# Antibody Fv substitutions against an anti-sigma factor antagonist

The target was an anti-sigma factor antagonist from Microbacteriaceae.

Target sequence: MTITTETIEPDITILNVGDRLTASSAQELRAAVRRAVDAGSPRIVVELSEVRVMDSSGLGALVSALKIARQAGGDLRIASPSRQVAMALTLSNLDRLLVGFDCAAAAYRE

Starting Fv, numbered sequentially along each chain: VH: EVQLVESGGGLVQPKGSLKLSCAASGFTLSEYAMNWVRQAPGKGLEWVARIRTRSNKYVTYYADSVKDRFTISRDDSQSMLYLQMNNLKTEDTAMYYCVRITGKYWGQGTSVTVSS VL: DIQMTQSPASLSASVGETVTITCRASGNIYRYLAWFQQKQGKSPQLLVYNANRLADGVPSRFSGSGSGTQYSLKINSLQPEDFGSYYCQHTLGNPPTFGGGTKLEIK

Modelled complex:
Amino acid sequence: MTITTETIEPDITILNVGDRLTASSAQELRAAVRRAVDAGSPRIVVELSEVRVMDSSGLGALVSALKIARQAGGDLRIASPSRQVAMALTLSNLDRLLVGFDCAAAAYRE
Amino acid sequence: EVQLVESGGGLVQPKGSLKLSCAASGFTLSEYAMNWVRQAPGKGLEWVARIRTRSNKYVTYYADSVKDRFTISRDDSQSMLYLQMNNLKTEDTAMYYCVRITGKYWGQGTSVTVSS
Amino acid sequence: DIQMTQSPASLSASVGETVTITCRASGNIYRYLAWFQQKQGKSPQLLVYNANRLADGVPSRFSGSGSGTQYSLKINSLQPEDFGSYYCQHTLGNPPTFGGGTKLEIK
């Protein structure tokens, strides 16, 4: 119960992650992305505004979720990263792979 | 056609109050976080306040210069954004813009003058 | 809070010249930076987001670059319609502060 889902436009899914993106929520994230892809909504945005804790399992989950979305012809983008999350992405060389936006709704509408 | 139309500006005395409105059309306001940005005459841009969406629990943020005096709010069913301004100071004199979060769309602005 | 220092404060250049405007952030903003153009008497318009991505409809003579704390907007082959004021703004969290602005005069 750490990830809530909402849909805007028929093929865009927003995943609101709770305060932790770690090993336990990593499995939930991948499952949520798989469900969205299976429902025909492979353009994914992961909303990070509530995330206070992220570790290597969480980073790995974002990368594997991106792969799932891209294999279905979609994409995975992130929204509202904290400074700590932005730093973690940069130090891991993932900042160019996981494109970030101020607001989830803007991610596919720029 | 996306439009943001501000209203409610005017002349007000120091310590007075004023409520600005922003009517949004051409997009679903409820999907977007929104900002107010102001510009004093002949000066640069200053971010004032932000309000997030219902799915992000309507969290609000304020510039230190306006905190505890200004309140940002929204009515998504009427596609309206508001800025309640209390205890106004001459430093609050500016053009006030309604801005969709990424800055892609700005209103034309509404002018607020705080003067005795 | 992150402060944005923009330079120069004003700039004169001729049509056809190339100019560069810079912003320095007081801390790393990880390329979460936007550039805006404001023509006299008008609302600002978005030019660049995420440091180097052009907004829709913006001519390719505009380009953004930078990382860390140092960012630039370059305008190649200045046109008469390019004069006005330019602002940077970081977009990493709150408050999303603006730079002080650059007034570009074409002469």
């Amino acid at each position: 119960m750490t990830i809530t889902t909402e849909t805007i436009e028929p093929d865009i899914t927003i995943l609101n992650v709770g305060d932790r993106l770690t090993a336990s929520s990593a499995q939930e994230l991948r499952a949520a992305v798989r469900r969205a892809v299976d429902a025909g909504s492979p353009r994914i945005v992961v909303e990070l505004s509530e995330v206070r804790v992220m570790d290597s399992s969480g980073l790995g989950a974002l990368v594997s979720a991106l792969k799932i979305a891209r294999q279905a012809g979609g994409d995975l983008r992130i929204a509202s990263p904290s400074r700590q999350v932005a730093m973690a992405l940069t130090l891991s060389n993932l900042d160019r792979l996981l494109v970030g936006f101020d607001c989830a709704a803007a991610a596919y509408r720029e | 056609e996306v439009q943001l139309v501000e209203s409610g500006g005017g002349l007000v005395q120091p310590k007075g109050s004023l409520k600005l409105s922003c009517a949004a059309s051409g997009f679903t306001l409820s999907e977007y976080a929104m900002n107010w940005v102001r510009q004093a005459p002949g000066k640069g841009l200053e971010w004032v306040a932000r309000i997030r969406t219902r799915s992000n629990k309507y969290v609000t943020y304020y510039a230190d210069s306006v905190k505890d005096r200004f309140t940002i709010s929204r009515d998504d069913s009427q596609s309206m954004l508001y800025l309640q301004m209390n205890n106004l100071k001459t430093e609050d004199t500016a053009m006030y813009y309604c801005v969709r979060i990424t800055g892609k769309y700005w209103g034309q602005g509404t002018s607020v003058t705080v003067s005795s | 809070d992150i402060q944005m220092t923009q330079s120069p404060a004003s700039l004169s250049a001729s049509v056809g010249e190339t100019v560069t405007i810079t912003c320095r952030a007081s801390g790393n903003i990880y390329r979460y930076l936007a550039w805006f153009q404001q023509k006299q008497g008008k609302s600002p318009q978005l030019l660049v987001y995420n440091a180097n991505r052009l907004a829709d409809g913006v001519p390719s003579r505009f380009s953004g670059s930078g990382s860390g704390t140092q960012y630039s907007l370059k305008i190649n082959s200045l046109q008469p319609e390019d004069f006005g004021s330019y602002y940077c703004q970081h977009t990493l969290g709150n408050p999303p502060t603006f730079g002080g602005g650059t007034k570009l005069e074409i002469k």

All complexes were modeled, and all binding outcomes are predictions rather than measurements.

## Light-chain loops and heavy-chain CDR2

With light-chain Y32H and L92Y, predicted binding dropped sharply from that of the starting design. Light-chain Y32 had rested against target P81 and G100, and L92 against target R83 and A86. The variant could not be placed reliably, so the smaller ring at 32 and the bulkier residue at 92 both remained suspects.

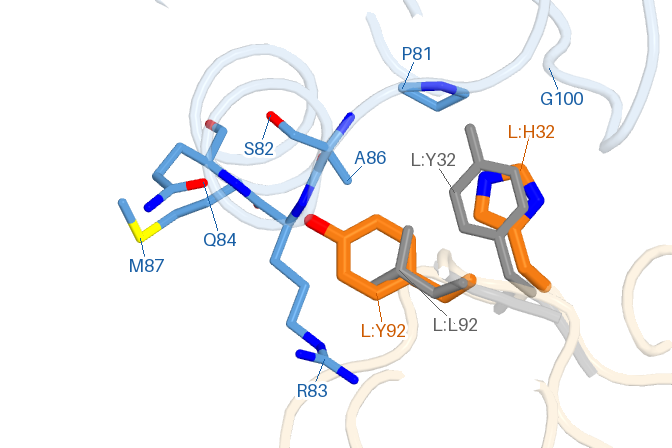
Light-chain Y32H and L92Y, overlaid on the earlier pose near target P81, R83, A86 and G100, with old side chains gray, new ones orange and target residues blue. Here and below, any dashes link polar atoms that lie close in one sampled model; the text follows the consensus of the predictions, so the two can differ.

Following heavy-chain N56H with light-chain Y30F and Y32W, the modeled complex was more stable, and this became the best design so far. Light-chain W32 kept the tyrosine's contacts and also reached target F101 and D102, as its larger ring might allow, while F30 still covered target A86, M87 and T90. Heavy-chain H56 lay against target E47, which asparagine had only grazed, although heavy-chain S55 lost its hydrogen bond to target E6. The gain could not be assigned to one substitution.

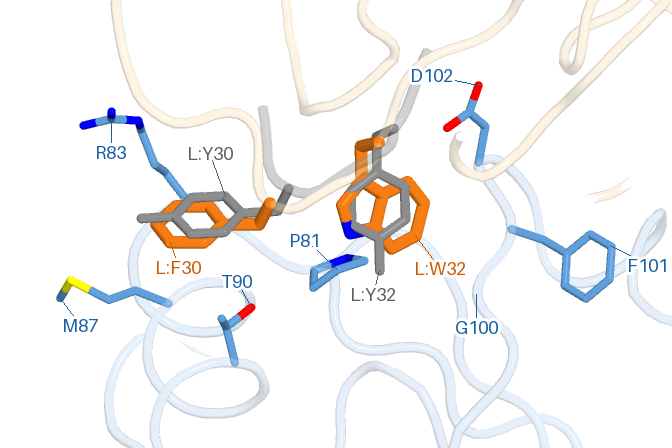
Light-chain Y32W and Y30F beside target P81, M87, T90, G100, F101 and D102.

Heavy-chain R52Y was predicted to make binding much weaker. Arginine had formed a salt bridge with target E47 and a hydrogen bond with target S49. Tyrosine could not supply the charge, but without a dependable model it was unclear whether that or its shape mattered more.

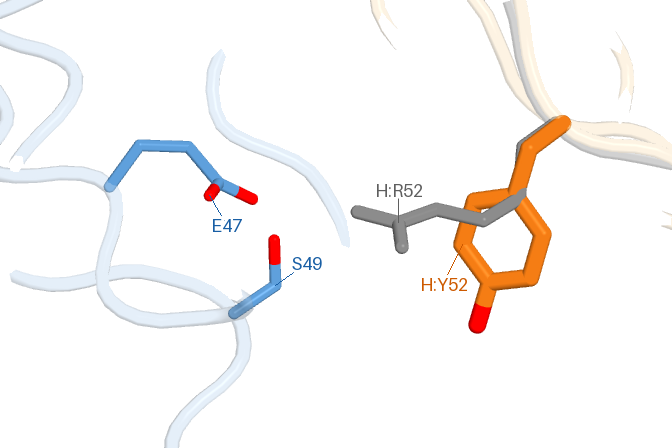
Heavy-chain R52Y, overlaid on the earlier pose near target E47 and S49.

Given light-chain F30Y and T91R, predicted binding rose, and both were carried forward. The restored Y30 touched the same target residues as phenylalanine. Light-chain T91 had scarcely reached target D102, whereas the longer, positive arginine lay against it and formed a salt bridge. That charge pair was the likelier source of the gain, although it was not tested alone.

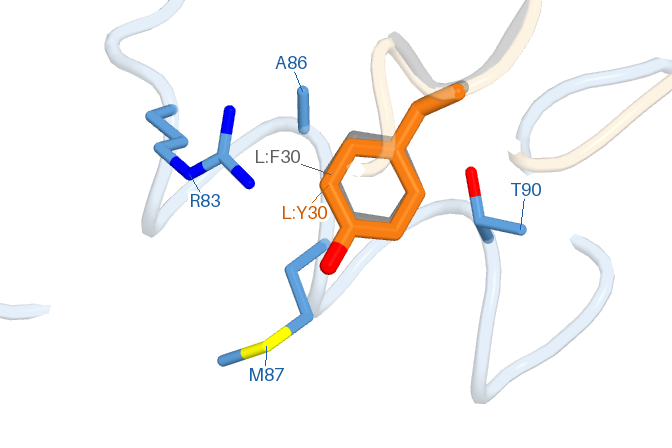
Light-chain F30Y beside target R83, A86, M87 and T90.

Following heavy-chain S55L and H56N, the computed complex was far less stable and had no well-defined arrangement. S55 had been in marginal contact with target E6, and H56 had leaned on target E47. Because the starting design had accommodated N56, a greasy leucine near the target's E6 carboxylate was a plausible, unproven cause.

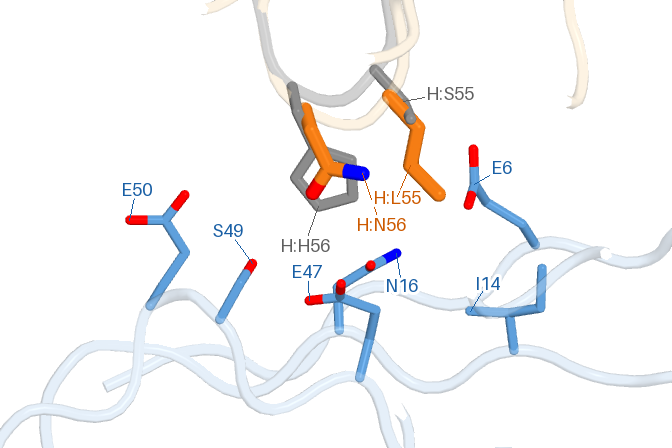
Heavy-chain S55L and H56N, overlaid on the earlier pose near target E6, N16 and E47.

Heavy-chain H56F alone was expected to weaken binding greatly, and the Fv could no longer be positioned with confidence. Phenylalanine retains a ring but lacks the hydrogen-bonding groups of both histidine and asparagine. This suggested that the site beside target E47 needed a polar side chain.

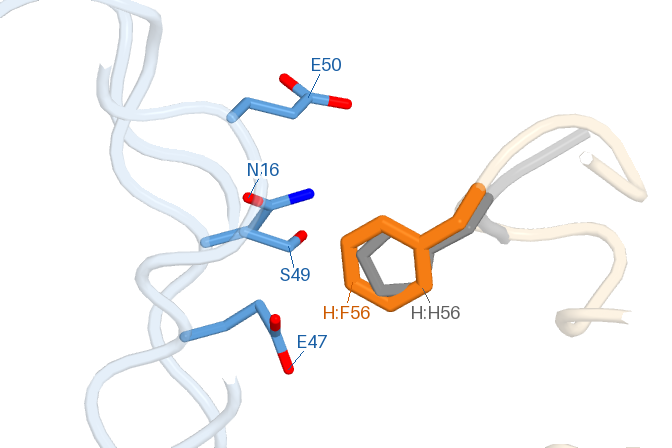
Heavy-chain H56F near target N16, E47, S49 and E50.

## The heavy-chain loops and their light-chain neighbors

With heavy-chain E31R and I101E plus light-chain L92Y, predicted binding fell steeply, and no reliable complex emerged. Heavy-chain E31 had formed a salt bridge with target R109, and I101 had contacted target D102 and C103. Both replacements would bring like charges together, so repulsion was a reasonable inference. Light-chain L92Y, again accompanied by other changes, may also have contributed.

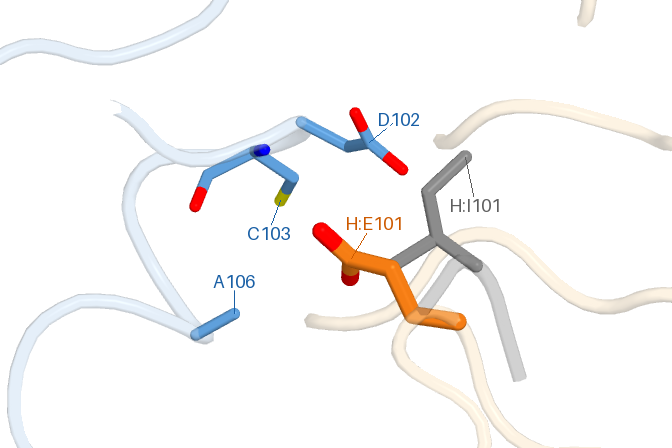
Heavy-chain I101E near target D102, C103 and A106.

Following heavy-chain Y32L and S55Y, the modeled complex was much less stable, with an uncertain binding position. Y32 had covered target A105 and A106 and hydrogen-bonded to target R109. Leucine removed that broad ring, while tyrosine added bulk where S55 had just reached target E6. Either could have been responsible.

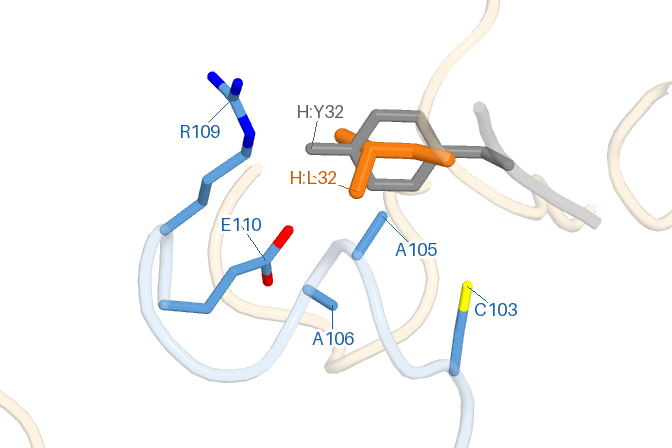
Heavy-chain Y32L near target A105, A106 and R109.

Heavy-chain R52F and I101P together were predicted to make binding stronger, giving a new best design so far. F52 gave up the salt bridge to target E47 and only brushed target S49, and P101 touched target C103 but no longer D102. Elsewhere, heavy-chain E31 gained contact with target I8, and S55 and H56 hydrogen-bonded to target E6 and N16, respectively. Proline may have stiffened CDR3 in a favorable shape. The salt bridge was dispensable here, so its loss alone might not explain the R52Y result.

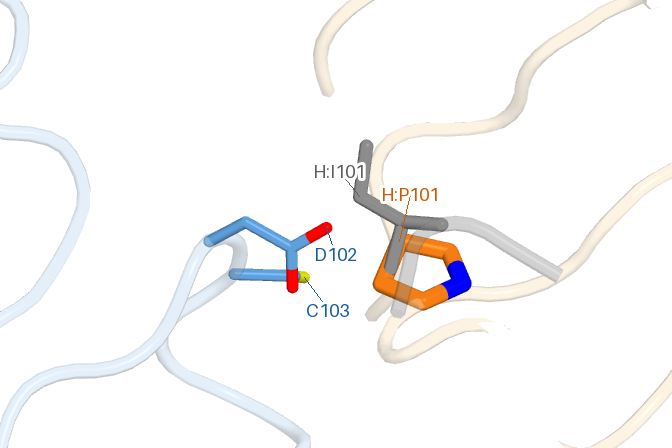
Heavy-chain I101P beside target D102 and C103.

Given heavy-chain T102S and light-chain Y30Q, predicted binding dropped markedly, and the placement became unreliable. Heavy-chain T102 had contacted target F101 and D102 and hydrogen-bonded to target E110. Light-chain Y30 had covered target A86, M87 and T90. Losing a methyl group and an aromatic ring plausibly reduced nonpolar contact at both sites.

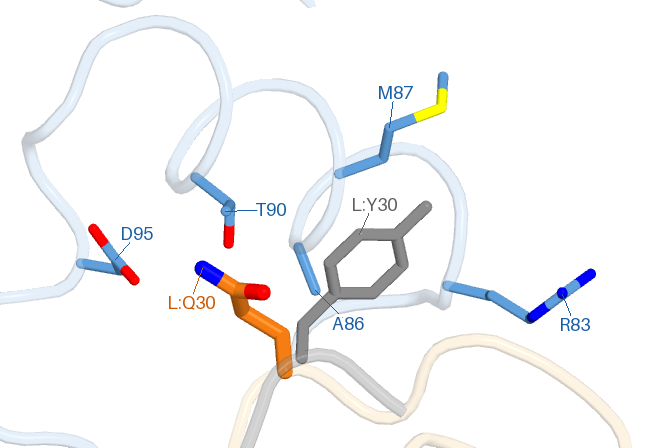
Light-chain Y30Q, overlaid on the earlier pose near target A86, M87 and T90.

Following the reversion heavy-chain F52R, the computed complex was more stable, and this became the best design so far. Arginine recovered the salt bridge to target E47 and the hydrogen bond to target S49, and the backbone of heavy-chain T102 gained a hydrogen bond to target E110. Since arginine outperformed phenylalanine here, the preceding gain could be attributed to I101P, which was retained.

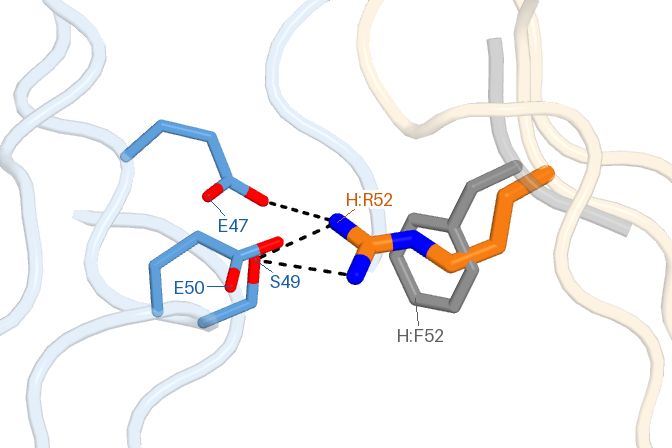
Heavy-chain F52R beside target E47, S49 and E50.

## Contacts along the target's helices and C-terminal end

Heavy-chain R50K and K104L with light-chain Y30H were predicted to make binding far weaker. Heavy-chain R50 had hydrogen-bonded to the backbone of target D102, while K104 had only skimmed target E110. Lysine might not reproduce that bond, and histidine offered the target's A86, M87 and T90 a smaller, more polar ring. No trustworthy structure was obtained to separate these effects.

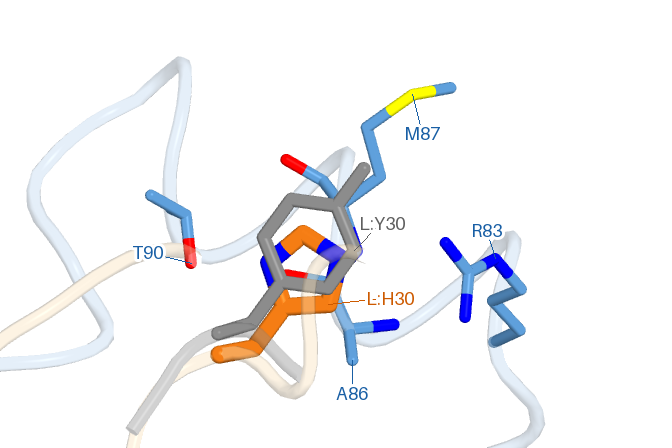
Light-chain Y30H, overlaid on the earlier pose near target A86, M87 and T90.

With heavy-chain E31L and Y32T plus light-chain N28L, predicted binding declined. Heavy-chain L31 still touched target I8 but lost the salt bridge to target R109. T32 kept a hydrogen bond to target R109 but left A105 and A106 uncovered, and heavy-chain R100 now sat near R109, a like charge. Light-chain L28 preserved the backbone hydrogen bond to target R83, so the heavy-chain changes were the more probable cause.

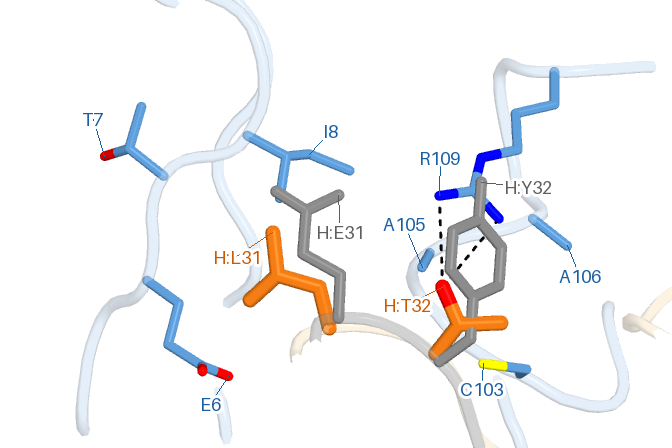
Heavy-chain Y32T and E31L beside target I8, A105, A106 and R109.

Following heavy-chain Y32F, the modeled complex was about equally stable, and tyrosine was kept. Phenylalanine lost the hydrogen bond to target R109 but lay against that residue as well as target A105 and A106. The ring therefore appeared to matter more than its hydroxyl.

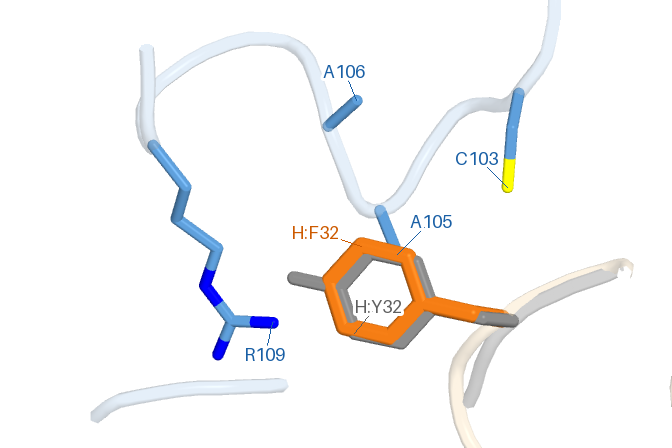
Heavy-chain Y32F beside target A105, A106 and R109.

Heavy-chain R100G and light-chain L92Q were expected to make binding much weaker, and the Fv adopted a different pose. Heavy-chain R100 had only grazed target E110, and glycine made no consistent contact. Light-chain Q92 left target R83 and A86 and lightly touched target R109 instead. A looser heavy-chain CDR3 or the loss of leucine's nonpolar contact could each have prompted the shift.

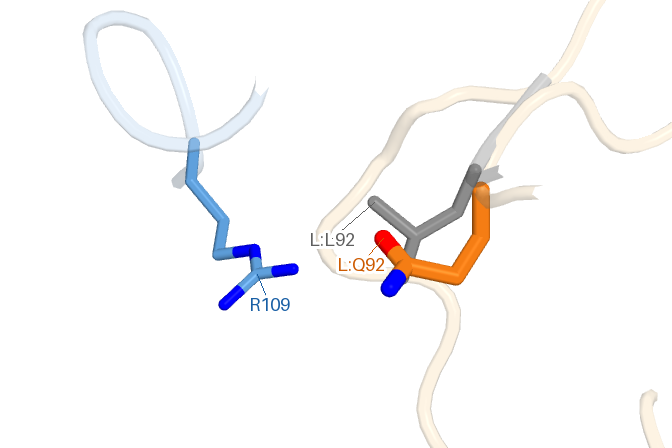
Light-chain L92Q near target R109, with the earlier binder overlaid on the new pose.

Given light-chain N28P and R53L, predicted binding stayed roughly level, and neither was adopted. Proline lost the backbone hydrogen bond to target R83, although light-chain I2 gained contact with that residue. Leucine at 53 met target V99 just as arginine had, suggesting that this contact needed no charge.

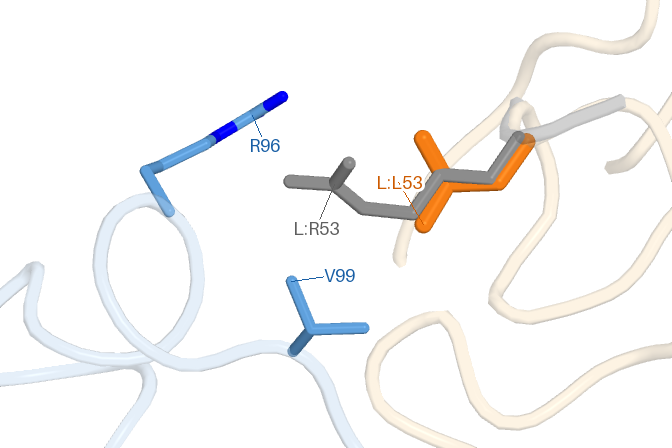
Light-chain R53L near target R96 and V99.

## The whole interface

The best design overall was the one obtained by the F52R reversion. It differed from the start by heavy-chain N56H and I101P and light-chain Y32W and T91R. Its predicted binding was far stronger, and its interface was modeled with confidence.

Final Fv: VH: EVQLVESGGGLVQPKGSLKLSCAASGFTLSEYAMNWVRQAPGKGLEWVARIRTRSHKYVTYYADSVKDRFTISRDDSQSMLYLQMNNLKTEDTAMYYCVRPTGKYWGQGTSVTVSS VL: DIQMTQSPASLSASVGETVTITCRASGNIYRWLAWFQQKQGKSPQLLVYNANRLADGVPSRFSGSGSGTQYSLKINSLQPEDFGSYYCQHRLGNPPTFGGGTKLEIK

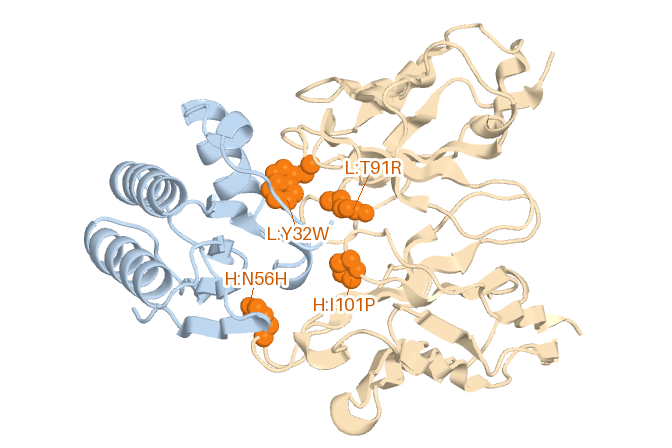
The final complex, with the target pale blue, the binder pale orange and side chains that differ from the start shown as orange spheres.

The predictions favored complementary charges: heavy-chain R52 at target E47, heavy-chain E31 at target R109, light-chain R91 at target D102 and light-chain R31 at target D95. Of these, only R52 was tested in isolation, and light-chain R31 was never varied.

They also favored aromatic rings over the target's less polar patches: tyrosine or phenylalanine at light-chain 30 against A86, M87 and T90, either ring at heavy-chain 32 against A105 and A106, and tryptophan at light-chain 32 against P81, G100 and F101. Proline was preferred to isoleucine at heavy-chain 101, beside target C103. The best models kept a small serine at heavy-chain 55, a polar histidine at heavy-chain 56 and leucine at light-chain 92, while light-chain 28 and 53 appeared tolerant.

The predictions argued against tyrosine at heavy-chain 52 and phenylalanine at heavy-chain 56. With less certainty, because the substitutions came in combination, they also disfavored like charges facing target R109 or D102, bulk at heavy-chain 55, tyrosine or glutamine at light-chain 92, and smaller or more polar replacements for the aromatic rings.